Target, a bacterial ADP-ribose diphosphatase: MEKILESKVLYRGKRFNVTGLKIELSPGNIVLWEAVDKGGNSVAMIPIDEKNNIYLVEEYFGAVNKRMLCLPKGMVDAGETNEEAALRELQEEIGLKGKLKQLTIMDISPSYLTQKTILYLVTELVHSKLEGDEREYIRTVKLPITEAFEKVMKGEITEARTITGIILAKNILKL

Starting minibinder, 79 residues: QPELTEADFERFFKEYAEQARPDNRARPFEVIGKRYREQFAAAETQQDKESVLDNLRGFAMKLAEYGVSDAILARYERQ

The site spans target strand residues such as R12, N17 and Q102, loops around G39 and G79, and helical N82 and E84. The binder meets it mainly with helices 2 and 3. All structures and binding effects here come from computation, not experiment. Residues belong to the binder unless marked as the target's.

## Design 1

Q: What do D48N and E65Q do in helix 3?

A: The design is predicted to bind better than the start and becomes the current lead. N48 keeps the hydrogen bond to target Q102. Q65 trades a salt bridge with target R12 for hydrogen bonds to target R12 and N17, while Q47 gains packing on target I105. Neutral amides may suit these spots, though neither mutation is tested alone.

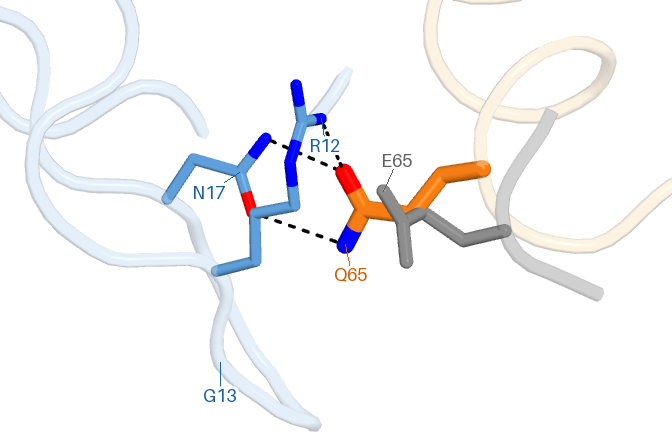
E65Q beside target R12, G13 and N17, with the old side chain gray, the new one orange and target residues blue. Dashes in these pictures mark polar contacts in a single prediction; the description keeps to bonds found in a majority of the models.

## Design 2

Q: How do R35Y and Q39E fare in helix 2?

A: Predicted binding is far worse than the current lead's. Y35 has no stable contact, giving up arginine's salt bridge to target E84. Both positions lose hydrogen bonds to the target G79 backbone, which probably favors donors such as arginine and glutamine over glutamate.

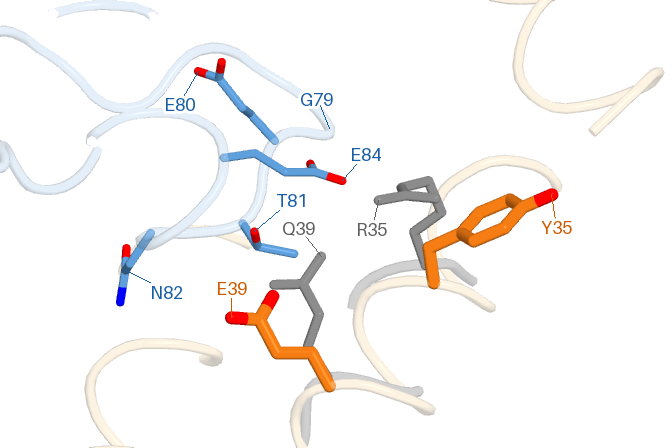
R35Y and Q39E near target G79, T81 and E84.

## Design 3

Q: What happens with F59M and Q65T?

A: This pair is predicted to bind worse. M59 only grazes target A78, where the phenyl ring packed. T65 loses the hydrogen bonds to target R12 and N17, probably because threonine is too short.

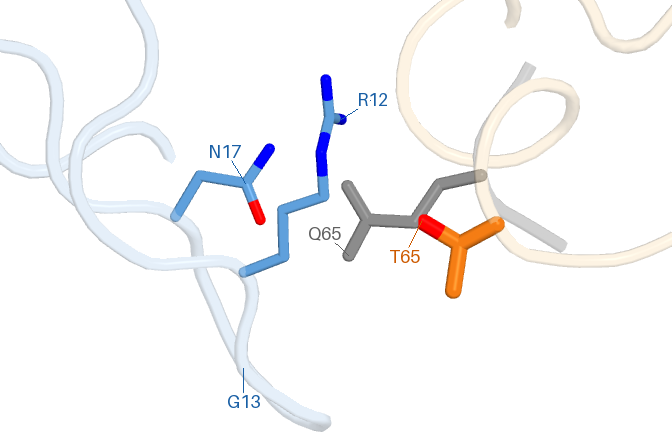
Q65T near target R12 and N17.

## Design 4

Q: What about S51F with M61K?

A: The prediction is for worse binding. F51 exchanges a hydrogen bond to target N82 for broad packing that includes target I105 and I118. K61 swaps packing on target G39 for a salt bridge with target D37. Neighboring D54 and N55 lose packing, so the bulky ring may be unsettling helix 3.

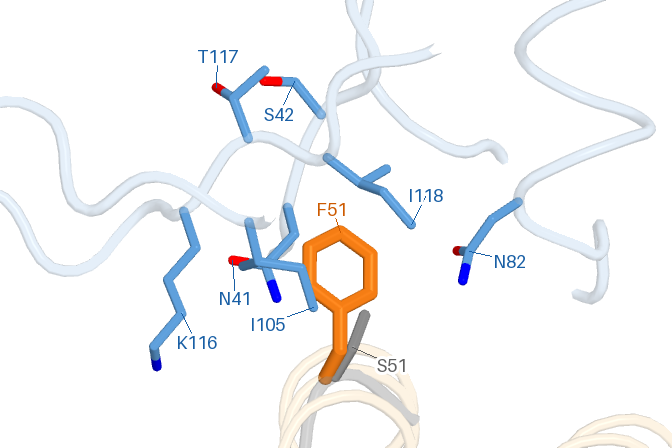
S51F among target N41, N82, I105 and I118.

## Design 5

Q: How does the binder respond to E50A and K62E?

A: It is predicted to bind worse. E50 only brushed target K116, so alanine gives up little direct contact. E62 loses lysine's packing and backbone hydrogen bond at target G39, plausibly because a carboxylate cannot donate that bond.

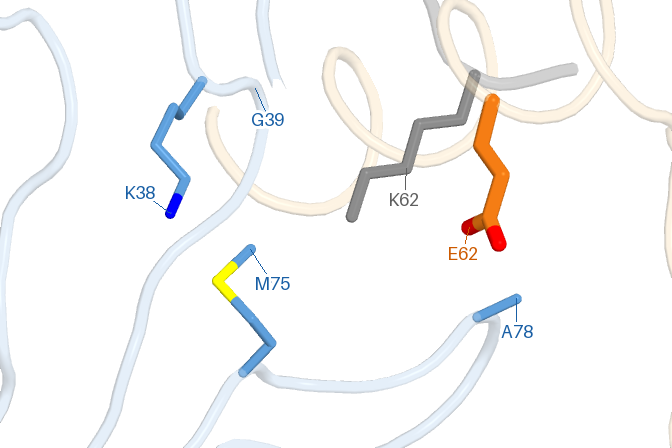
K62E near target G39 and A78.

## Design 6

Q: What follows from Q39F and Y66T?

A: Modelled binding gets worse. F39 packs along target G79, E80 and T81 but cannot hydrogen-bond to the loop. T66 loses tyrosine's bond to the target G13 backbone, and Q65 lets go of target R12. The added packing apparently cannot offset these losses.

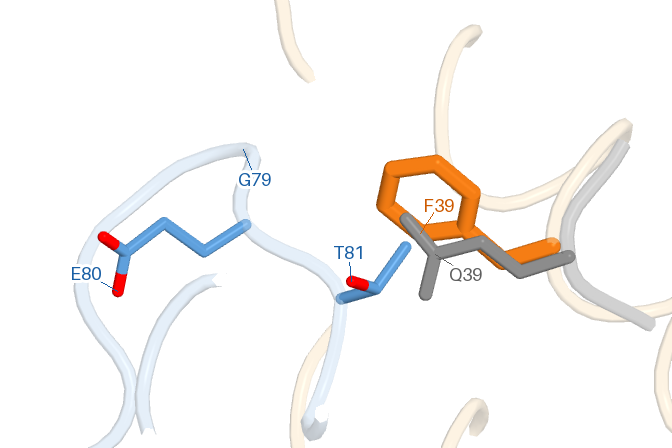
Q39F beside target G79, E80 and T81.

## Design 7

Q: What is the effect of Q65N with Y66M?

A: The design is expected to bind worse. The shorter N65 still hydrogen-bonds to target R12 and N17 but no longer packs on that arginine. M66, lacking a hydroxyl, loses the bond to target G13. Reach may matter at both positions.

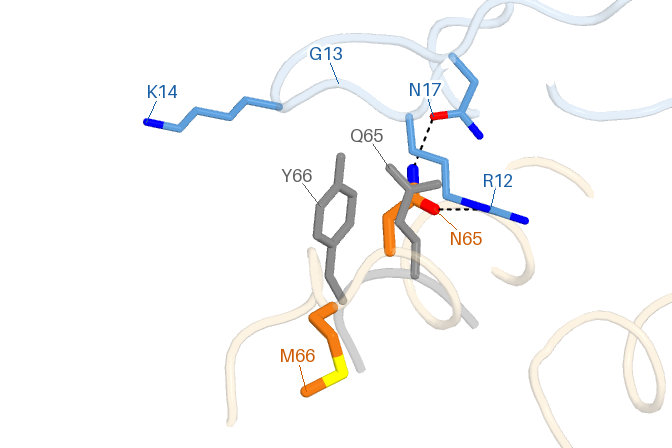
Q65N and Y66M near target R12, G13 and N17.

## Design 8

Q: Where do Q47M and N55D leave the binder?

A: Its predicted binding is worse. M47 still packs on target I105 but loses the hydrogen bond to its backbone. D55 keeps the bond to the target N41 backbone while losing contact with target V76 and N82. An amide, which both donates and accepts, may fit better here.

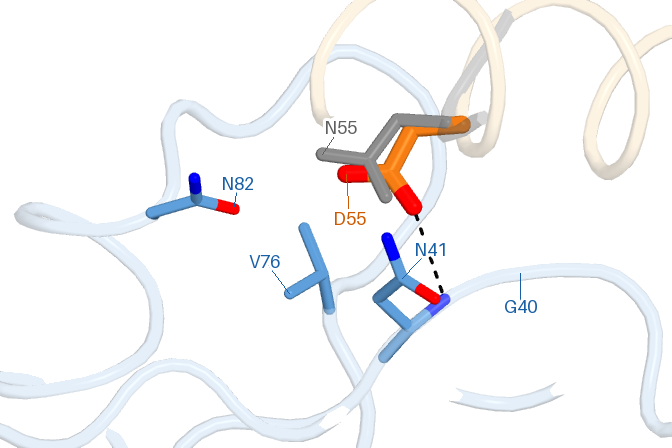
N55D among target N41, V76 and N82.

## Design 9

Q: How does D54Q combine with Q65T?

A: Together they are predicted to bind worse. Q54 gains a bond to the target T114 backbone but gives up the salt bridge to target K116 and the hydrogen bond to target N41. T65 again makes little contact. Either loss could be responsible.

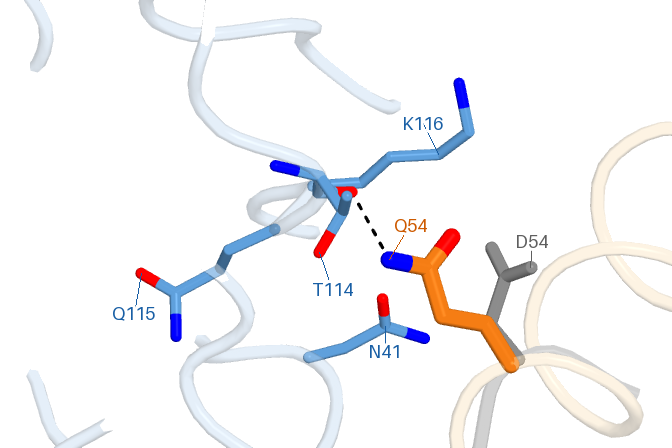
D54Q near target N41, T114 and K116.

## Design 10

Q: What comes of G58T and K62Y?

A: Far worse binding is predicted. Both new residues pack on target G39, and Y62 hydrogen-bonds to the backbone of target N17 and D37. Yet Q47, N55 and M61 all lose packing, suggesting that extra bulk against this loop displaces helix 3.

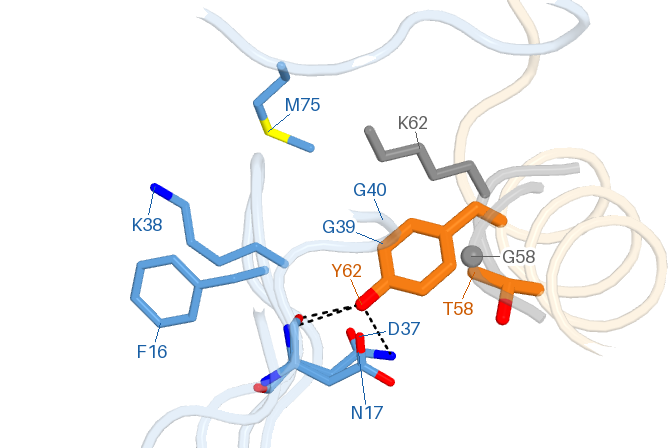
G58T and K62Y near target N17, D37, K38 and G39.

## Design 11

Q: What do D54A and Y66N change?

A: The binder is predicted to bind worse. A54 has no carboxylate to engage target N41 and K116. N66 loses the bond to target G13, perhaps for lack of length, and Q65 again releases target R12.

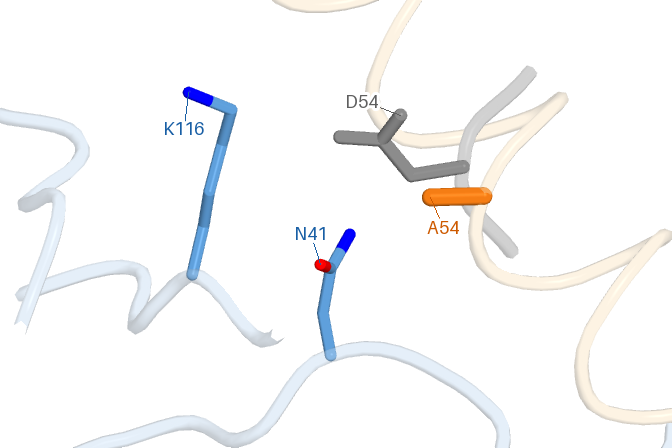
D54A near target N41 and K116.

## Design 12

Q: How does R35Y fare alongside Y36H?

A: The prediction is far worse binding. R35 and Y36 both hydrogen-bond to and pack on target G79 in the current lead, so an anchor may be lost. The mutant's placement is too uncertain to describe new contacts.

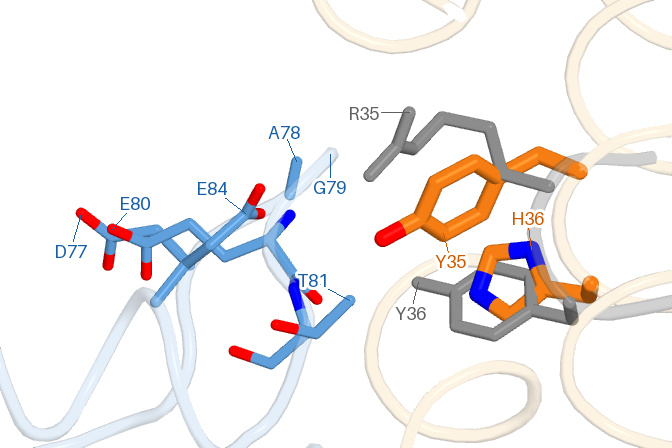
R35Y and Y36H with target G79 and E84.

## Design 13

Q: What about Y36K and E50M?

A: This design is predicted to bind far worse. K36 bonds to the target E80 backbone, replacing tyrosine's packing and hydrogen bond at target G79. M50 hardly meets target K116, much as before. Losing the ring against the glycine seems the likelier cause.

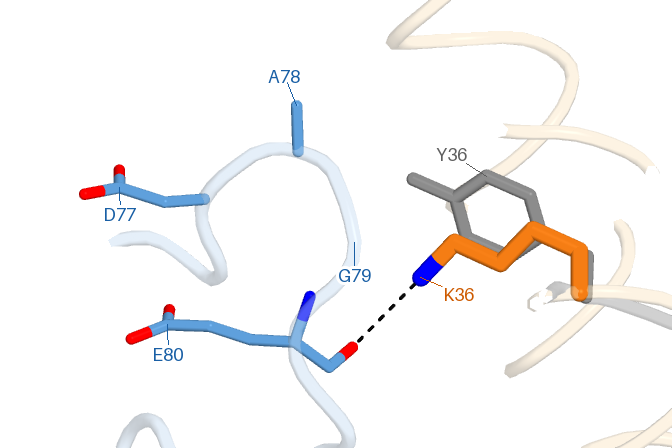
Y36K near target G79 and E80.

## Design 14

Q: What happens with N24G and S51T?

A: The pair is predicted to bind better and becomes the current lead. T51 keeps the hydrogen bond to target N82 and adds packing on target I105 and I118. Its extra methyl plausibly fills a small hydrophobic space. Loop position 24 makes no lasting contact before or after, but an indirect contribution remains possible.

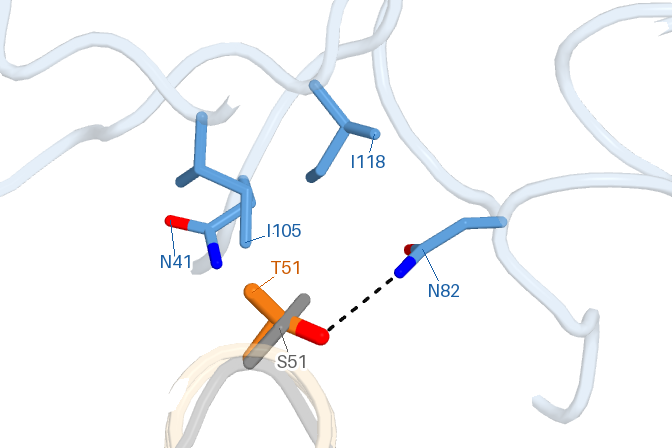
S51T among target N82, I105 and I118.

## Design 15

Q: How do Q39M and N48F perform?

A: Modelled binding is far worse than the new lead's. M39 packs along target G79 to T81, and F48 on target Q102 and I105. They forfeit hydrogen bonds to target G79 and Q102 respectively, which hydrophobic contact apparently does not replace.

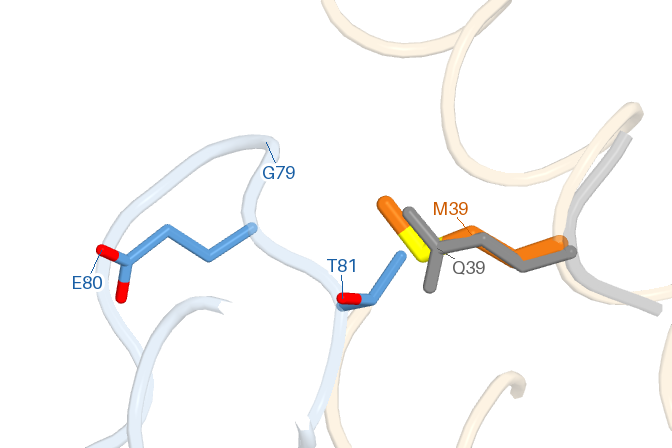
Q39M beside target G79, E80 and T81.

## Design 16

Q: What results from D54I with F59M?

A: The design is expected to bind far worse. I54 packs on target G40, N41 and K116 but makes neither aspartate's hydrogen bond nor its salt bridge. M59 retains packing on target A78, which points toward position 54, though Q39 also loses its bond to target G79.

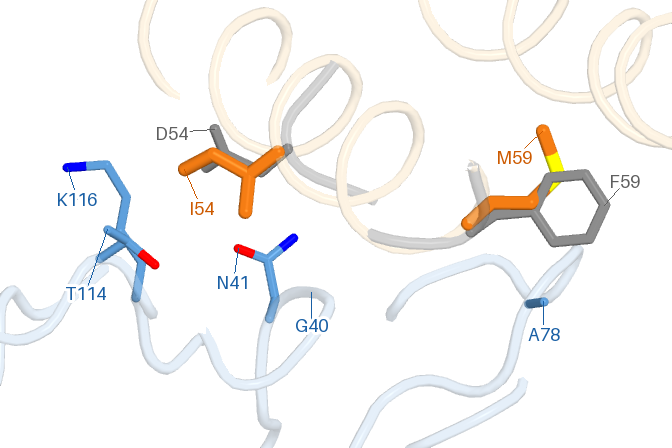
D54I and F59M near target N41, A78 and K116.

## Design 17

Q: What do F12Y and P22K do?

A: Predicted binding is about the same, and the current lead stays. Neither position, in helix 1 and a loop respectively, holds a contact with the target before or after.

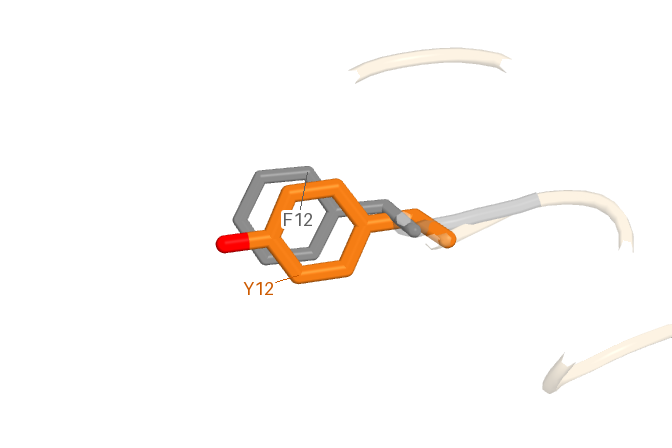
F12Y, with no target residue close enough to be drawn.

## The final design

Design 14 is the overall best, carrying N24G, D48N, S51T and E65Q. It is predicted to bind far better than the start, with a confidently modelled interface.

Final sequence: QPELTEADFERFFKEYAEQARPDGRARPFEVIGKRYREQFAAAETQQNKETVLDNLRGFAMKLAQYGVSDAILARYERQ

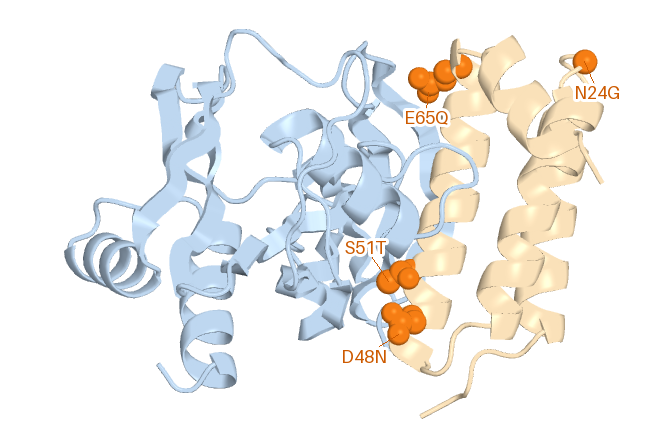
The final complex, target pale blue and binder pale orange, with side chains that differ from the start as orange spheres.

## What this target wants

Since mutations come in pairs, preferences at single positions are inferences. At the target G79 loop, the predictions favor hydrogen bonds from R35, Y36, Q39 and Y76, with R35 also pairing with target E84, and I32 and F59 packing on target A78.

Along helix 3, they favor an amide at 48 for target Q102, a small hydroxyl-bearing threonine at 51, aspartate at 54 for target N41 and K116, and asparagine at 55. R57 pairs with target D37, while M61 and K62 lie against target G39. The longer polar residues Q65 and Y66 reach target R12, N17 and G13.

The predictions disfavor trading these polar contacts for hydrophobic packing, adding bulky side chains at 51, 58 or 62, shortening 65 or 66, and placing acids at 39, 55 or 62.